# Charge and packing at the face of a VapC45 PIN-like domain

The target is the VapC45 PIN like domain-containing protein from Terriglobia bacterium.

Target sequence: MGDPPERSRKQFDGSQQQPPHDDFVLFLDENLHKCAPILSVLEQANIRYKRHTDIFEPGVLDEVWLPKVCQHGWIVLTKDKGIRYNELEIRAIISNKGREFVFTSGNLSGAQMAEILSKALPKIQRLSQRVSAPFIASITQKGEVHVRYDENGSVYEQRRKARSK

Starting binder, the first reference: SLQEIYNKLLEMYDEIDDEVDKLEAELERLKKEGKKGDEKEIKILEMIIKILVEILDILIEMMKIVQKLYHFIHYHFGNQ

Here is the predicted structure of the unmutated complex.
């Protein structure tokens, strides 16, 4: 099972990793991977995506799949964790140098999330290029994106302190 | 629900925070240009920014209170 000389040379000369500007791949978690309106928006926009169901067995723990997703450089897209958004998930994204976008507005239907995502996609792409991992950002009902957590913790608290008020 | 209230507060925070950023950029532009006719506008803008920042501080504290209330209810009454 030896590699051809040319393949071995190419692996040696270059990284197995893709160029940075071609690394925009969304990973749809178990809350979103069956949402047809979301998938339609991504396909119409020619956005590459992976789904939890395409890669992992059902019920695999977050502590197993999340590091693997972050290692690939894929960006997690998930919905409304609500008030239960726990410190462990935040820490897991941050410690794995991951990137995550979260729909945090109320009880959104699949169609509503798709409409919002269609507005937000250009901003998601720009933020992902401009802001270094790790981060967690929210997607608002108006399709705006805001970083909530980064490597230094809560961005809201950091901005509060920076304003010295 | 508490979740709906929390999400509303978060959305209000993000909208006002964006407005503060825009106003701070405009304030910086006016100060850098140094036109004498802009002194009153600069003072008004500084006041508006200060008020909005105070509102942002309040929204952060409200979100914390809503979270604490959720956890208190959940802890004492289970999943009611």
């Amino acid at each position: 099972m030896g590699d051809p000389p040319e393949r071995s040379r190419k692996q040696f000369d270059g990284s197995q990793q893709q160029p940075p500007h071609d690394d925009f791949v969304l990973f749809l978690d178990e809350n979103l991977h069956k949402c047809a309106p979301i998938l339609s928006v991504l396909e119409q926009a020619n956005i590459r995506y992976k789904r939890h169901t395409d890669i992992f067995e059902p019920g695999v723990l977050d502590e197993v799949w999340l590091p693997k997703v972050c290692q690939h450089g894929w960006i997690v897209l998930t919905k409304d964790k609500g008030i239960r958004y726990n410190e462990l998930e935040i820490r897991a994204i941050i410690s794995n140098k991951g990137r995550e976008f979260v729909f945090t507005s109320g009880n959104l239907s699949g169609a509503q999330m798709a409409e919002i995502l269609s507005k937000a996609l250009p901003k998601i792409q720009r933020l992902s290029q401009r802001v270094s991992a790790p981060f967690i950002a929210s997607i608002t009902q108006k399709g705006e994106v805001h970083v909530r957590y980064d490597e230094n913790g809560s961005v809201y608290e950091q901005r509060r302190k920076a304003r010295s008020k | 629900s508490l979740q709906e209230i929390y999400n509303k507060l978060l959305e209000m925070y993000d909208e006002i925070d964006d407005e503060v950023d825009k106003l701070e950029a405009e304030l910086e532009r006016l100060k850098k240009e140094g036109k004498k006719g802009d002194e009153k506008e600069i003072k008004i803008l500084e006041m508006i920014i200060k008020i909005l920042v105070e509102i942002l501080d309040i929204l952060i504290e409200m979100m914390k209170i809503v979270q604490k209330l959720y956890h208190f209810i959940h802890y004492h009454f289970g999943n009611q």

Both the structures and the verdicts on binding below are computed by a model that scores predicted interfaces; none of them is measured.

## The Gly82–Ile83 loop

Step 1 makes three changes to the binder: L2A and Q3I near the start of helix 1, and Q67E toward the end of helix 2. Together they are predicted to improve binding, and all three are carried forward into the reference. In the starting design, the binder's Gln3 packs on the target's Gly82 and Gln67 packs on Ile83, while Leu2 has no steady contact. Afterward Ile3 still sits on Gly82, Glu67 still sits on Ile83, and Ala2 just grazes Ile83. Elsewhere, the binder's Val20 now packs on Arg163. A likely contributor is Ile3, whose nonpolar side chain suits packing better than the polar amide it replaces, but the three changes are not separated.

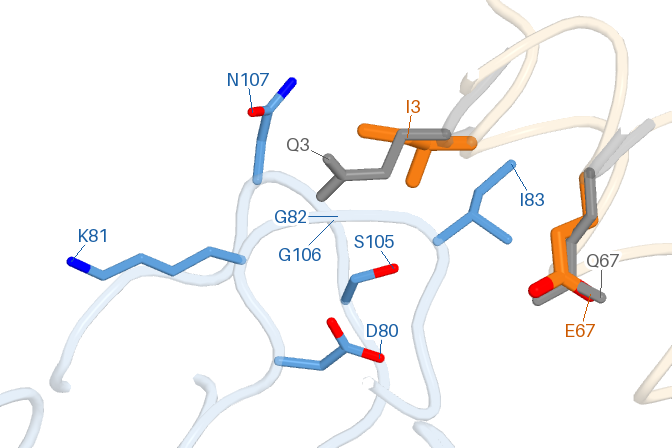
Close-up of Q3I and Q67E, with old side chains gray, new ones orange and target residues, including Gly82 and Ile83, blue. The close-ups each come from a single predicted structure, whose polar contacts are dashed; the discussion ignores those that don't recur across predictions.

## The His146–Arg148 strand and the middle of the helices

Step 2 combines D14L and V20W, both on helix 1. The pair is predicted to impair binding badly, so the reference stays as it was. There, Asp14 packs on the target's His146 and forms a salt bridge with Arg148, and Val20 packs on Arg163. With the changes, the model no longer settles on a trustworthy binding arrangement, so new contacts cannot be read. Leucine has no charge to offer Arg148, which may be part of the trouble, though V20W could also contribute.

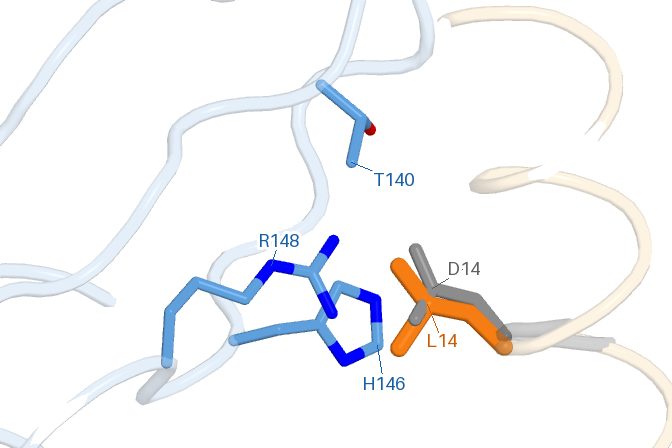
Close-up of D14L, laid onto the earlier design's pose, with the target's Thr140, His146 and Arg148.

Step 3 tries D18S on helix 1 with I60M and Y70I on helix 2. The modelled interaction gets much weaker, and none of the three is kept. In the reference, Asp18 makes only a marginal contact with His146, Ile60 packs on Tyr156 and Arg160, and Tyr70 packs on Gly82 and Ile83. Again no reliable placement emerges. The contacts don't explain the size of this loss: methionine and isoleucine are both nonpolar, and Asp18 had little to lose.

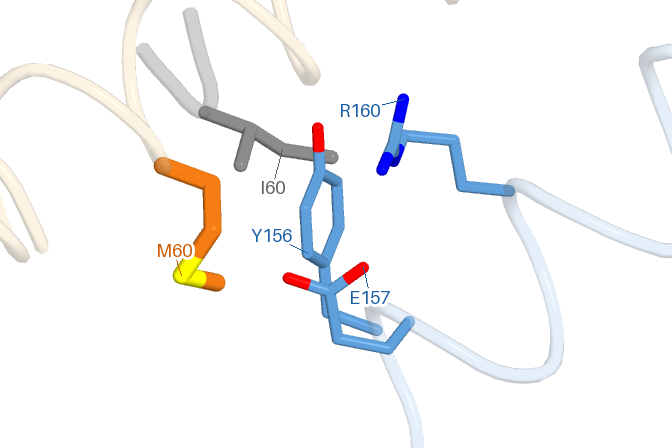
Close-up of I60M with the target's Tyr156, Glu157 and Arg160.

Step 4 returns to D14L, this time with V53S on helix 2. It is expected to hurt binding severely, and the reference is unchanged. Asp14 again gives up its salt bridge with Arg148, and Val53, which packs on Arg163, becomes a smaller, polar serine. The model finds no dependable pose. D14L is now common to two large losses with different partners, which makes the loss of negative charge beside Arg148 a reasonable suspect, but it has not been tested alone.

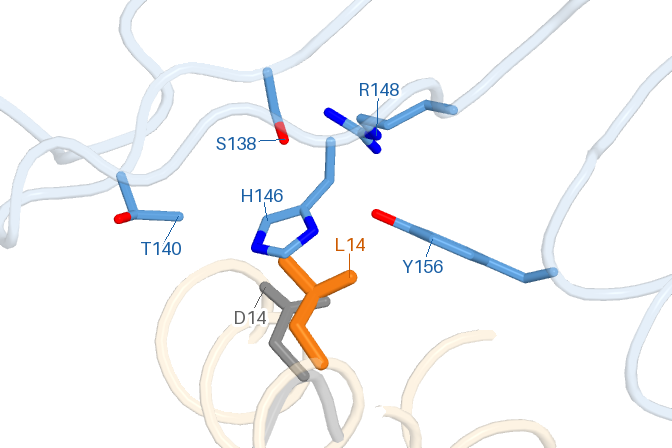
Close-up of D14L with target residues including His146, Arg148 and Tyr156.

## Position 3, Lys142 and Arg148

Step 5 pairs I3V with D18A, both on helix 1. Predicted binding is essentially unchanged, and the reference keeps Ile3 and Asp18. Val3 packs on Gly82 and also on Ile83, while Ala18 loses the faint contact with His146. Valine and isoleucine are both nonpolar and branched, so it is plausible that either serves here, and Asp18 seems to matter little.

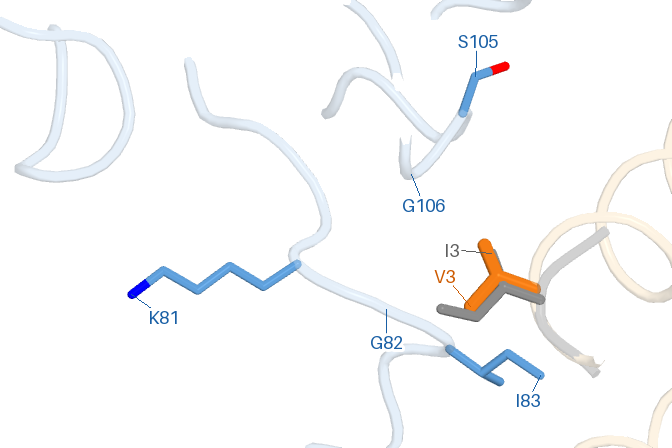
Close-up of I3V with target residues including Gly82 and Ile83.

Step 6 changes position 3 again, with I3E, and adds E11L on helix 1 and L56M on helix 2. This set is predicted to destabilize the complex strongly and is not carried forward. Ile3 packs on Gly82 in the reference, Glu11 forms a salt bridge with the target's Lys142, and Leu56 lightly touches Arg163. The changed design has no confident placement. Two swaps look unfavorable in principle: a charged group where a nonpolar one was packing, and a nonpolar group where a negative charge met a lysine. Their shares can't be told apart.

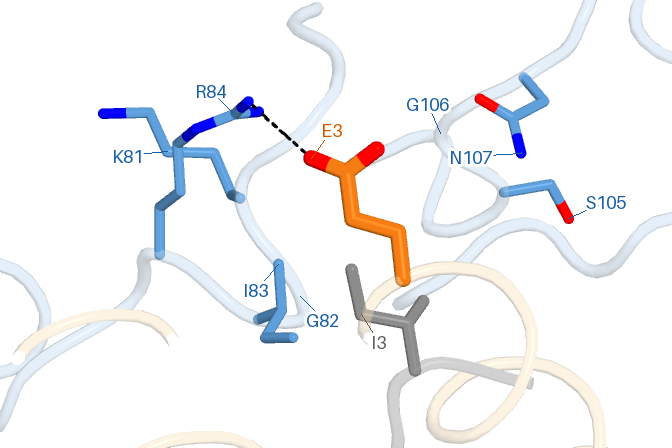
Close-up of I3E with target residues including Gly82, Ile83 and Arg84.

Step 7 introduces L10E on helix 1 and E61D on helix 2. The complex is predicted to be much more stable, and both changes join the reference. Leu10 only packs on Arg148; Glu10 keeps that packing, adds a salt bridge with Arg148 and hydrogen-bonds to Tyr156. Glu61 grazes Arg160, whereas Asp61 forms a salt bridge with it. The binder's Met63 also comes to pack on Tyr156. The gain plausibly reflects negative charge meeting arginine at both sites, though it belongs to the pair.

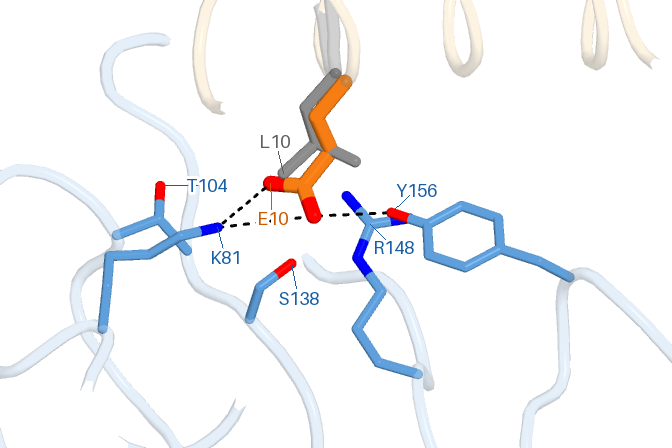
Close-up of L10E with target residues including Arg148 and Tyr156.

## The Arg160–Arg163 helix and Tyr156

Step 8 changes E11V on helix 1 and D57Y and M63Y on helix 2. The trio is predicted to bind far worse, and the reference stands. Glu11 packs on Lys142 and forms a salt bridge with it; Asp57 forms a salt bridge with Arg160 and hydrogen-bonds to it through its own backbone; Met63 packs on Tyr156. The new design yields no reliable pose. The changes remove two negative charges that face basic residues, a likely part of the cost.

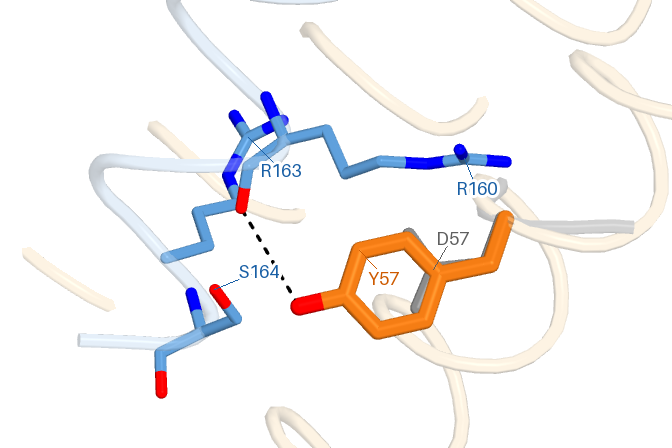
Close-up of D57Y with the target's Arg160, Arg163 and Ser164.

Step 9 tries gentler swaps at two of these positions, E11Q and D57E, along with E24K on helix 1. Even so, a large loss of binding is predicted, and none is kept. Gln11 merely grazes Lys142, without the salt bridge. Glu57 forms salt bridges with both Arg160 and Arg163, but the backbone hydrogen bond is gone. Lys24 touches Arg163 only faintly, as Glu24 did, now with like charge. Val20 and Asp21 also lose their contacts with Arg163, while Glu10 gains packing on Tyr156 and Leu56 on Arg163. The missing charge at position 11 is a plausible factor, but the mixed contacts don't fully account for so large a drop.

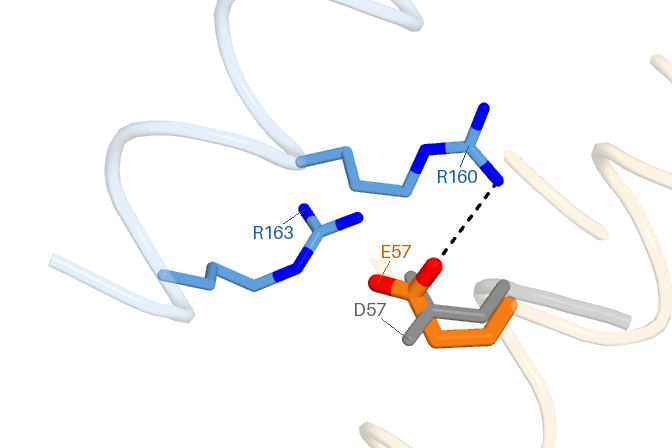
Close-up of D57E with the target's Arg160 and Arg163.

Step 10 combines Y13M on helix 1 with I60F on helix 2. The modelled interaction weakens greatly, leaving the reference in place. Met13 still packs on Tyr156, as Tyr13 did. Phe60 packs on Tyr156 and Glu157 but no longer on Arg160. Around them, Glu10 loses its hydrogen bond to Tyr156, Asp57 its backbone hydrogen bond to Arg160, and Met63 its packing on Tyr156. The larger aromatic ring at position 60 may disturb these neighbors, though Y13M could share the blame.

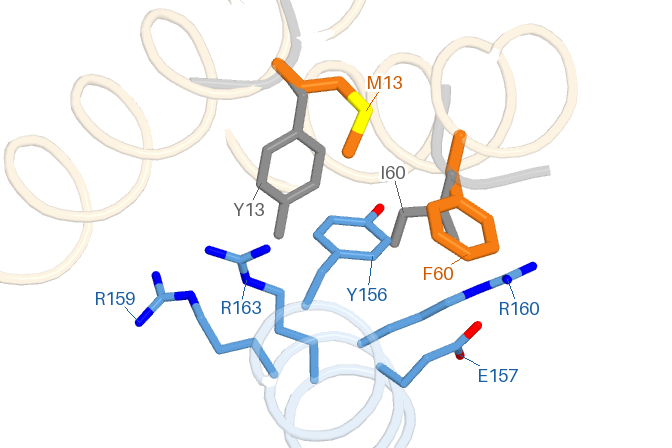
Close-up of I60F and Y13M with target residues including Tyr156, Arg160 and Arg163.

Step 11 places V53R and E67L on helix 2. Binding is predicted to be worse, and neither change is carried forward. Arg53 packs on Arg163 just as Val53 did, and Leu67 packs on Ile83 where Glu67 had packed on Arg84. Asp17 and Asp21 lose their salt bridges with Arg163, and Val20 its packing there; Asp57 gains a salt bridge with Arg163, Glu10 packs on Tyr156 and Leu56 packs on Arg163. Bringing a second positive charge up to Arg163 probably doesn't help, but E67L came along with it.

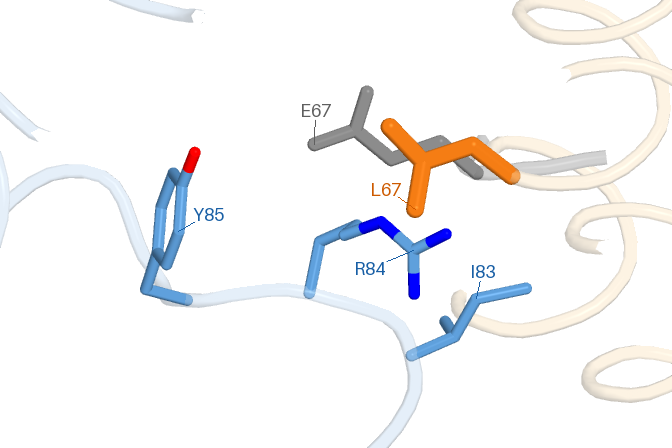
Close-up of E67L with the target's Ile83, Arg84 and Tyr85.

## From Arg163 back to the loop

Step 12 brings back two changes seen earlier in other company, V20W on helix 1 and Y70I on helix 2. This time the pair is expected to help, and both enter the reference. Trp20 packs on Arg163, as Val20 did, and Ile70 packs on Ile83, where Tyr70 had no steady contact in the current reference. Ile3 packs on Gly82, Tyr13 hydrogen-bonds to Arg163, and Leu56 packs on Arg163. In exchange, Asp21 loses its salt bridge with Arg163, and Asp57 both its links to Arg160. The nonpolar match between Ile70 and Ile83 is a reasonable part of the explanation. Neither change, then, is harmful in every setting.

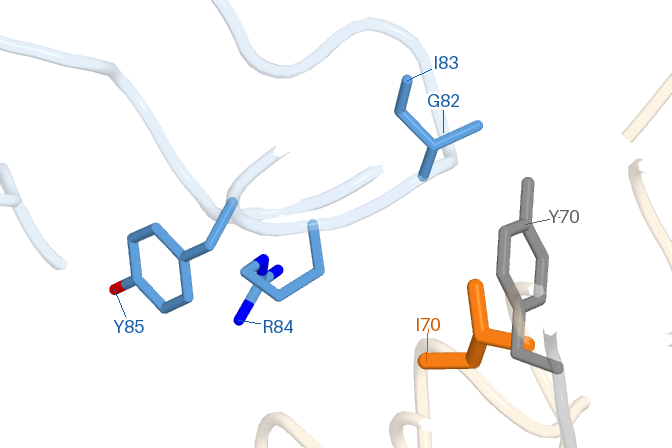
Close-up of Y70I with target residues including Ile83 and Arg84.

Step 13 makes Y13W on helix 1 and Q80N at the binder's last residue. The prediction barely moves, and the reference is kept. Trp13 packs on Tyr156 and Arg159 but lacks Tyr13's hydrogen bond to Arg163, and Asp17 stops packing on Arg159. Residue 80 has no steady contact either way. One aromatic ring seems able to stand in for another here, with gains and losses roughly offsetting.

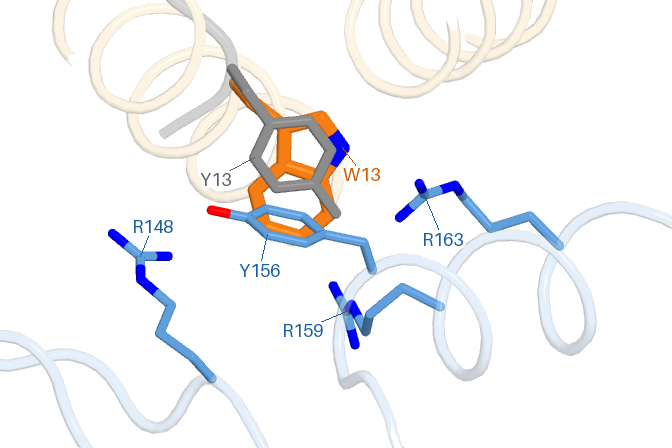
Close-up of Y13W with target residues including Tyr156, Arg159 and Arg163.

Step 14 applies E10F and D21Q, both on helix 1. Together they are predicted to impair binding severely, so the reference holds. Glu10 there forms salt bridges with Arg84 and Arg148, hydrogen-bonds to Tyr85 and Tyr156, and packs on Arg148; Asp21 forms a salt bridge with Arg159. The model gives no confident arrangement for the new design. Both changes discard a negative charge that faces arginine, which probably matters, although their effects are not separated.

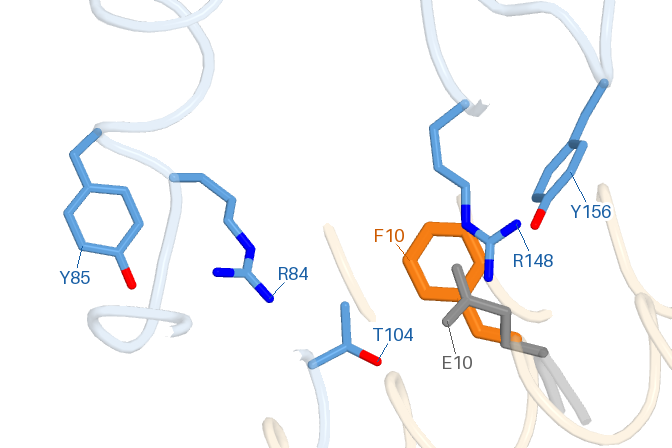
Close-up of E10F with target residues including Arg84, Arg148 and Tyr156.

Step 15 pairs I3L on helix 1 with L56I on helix 2. The design is predicted to bind worse, and the reference remains. Leu3 only skims Asp80, Gly82 and Arg84, where Ile3 packs on Gly82. Ile56 packs on Arg163 just as Leu56 did. Asp57 gains a salt bridge with Arg160, and Asp17 loses its packing on Arg159. The poorer fit at position 3 is the likelier cause, since the contact at 56 is unchanged.

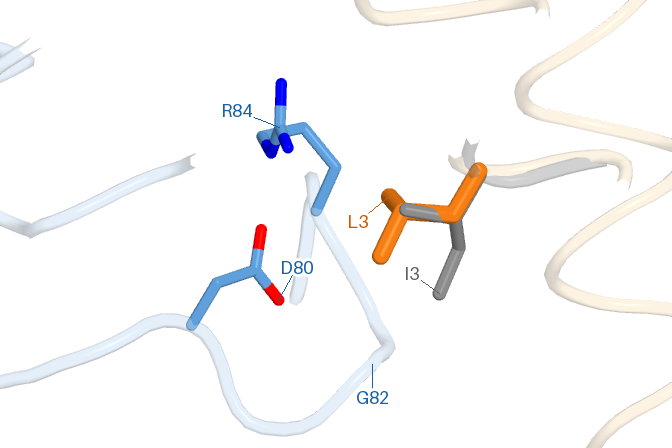
Close-up of I3L with the target's Asp80, Gly82 and Arg84.

The best design overall is therefore the reference set at step 12, predicted to bind far better than the start. It carries L2A, Q3I, L10E, V20W, E61D, Q67E and Y70I.

Final binder: SAIEIYNKLEEMYDEIDDEWDKLEAELERLKKEGKKGDEKEIKILEMIIKILVEILDILIDMMKIVEKLIHFIHYHFGNQ

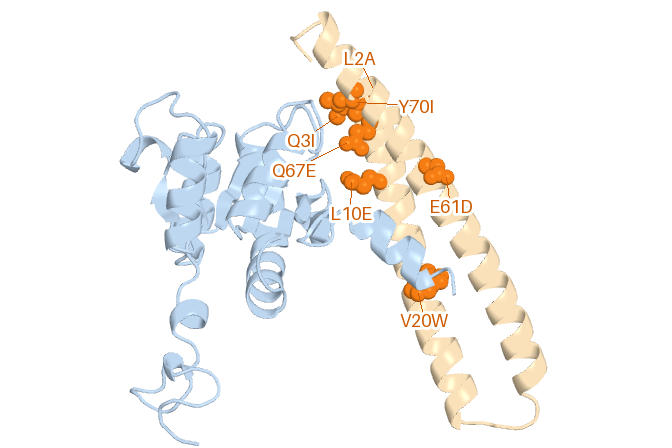
The whole final complex, target pale blue and binder pale orange, with the side chains that differ from the start shown as orange spheres.

## What this target wants from a binder

The target presents a strongly basic face, and the predictions favor answering it with acids. On helix 1, Glu10 serves Arg84 and Arg148, Glu11 serves Lys142, and Asp14 serves Arg148. Every uncharged replacement tried at 11 and 14, and phenylalanine at 10, came in a set with a large predicted loss, always with other changes alongside. Asp17 and Asp21 on helix 1 and Asp61 on helix 2 extend the pattern to Arg159, Arg160 and Arg163. Asp57 is less clear: tyrosine and glutamate there both came in poorly predicted sets, yet the final design does without its contacts with Arg160.

Nonpolar side chains belong at the loop. Position 3 favors isoleucine or valine; leucine and glutamate appeared in weaker sets. Isoleucine at 70 suits Ile83 in the final design. Near Tyr156 and Arg163, the predictions favor an aromatic residue at 13, isoleucine at 60, valine at 53 and tryptophan at 20, with the caution that each was tested only in combination.

What to avoid, on this evidence, is trading acids for neutral residues opposite the target's arginines and Lys142, putting a charge at position 3, and adding positive charge near Arg163.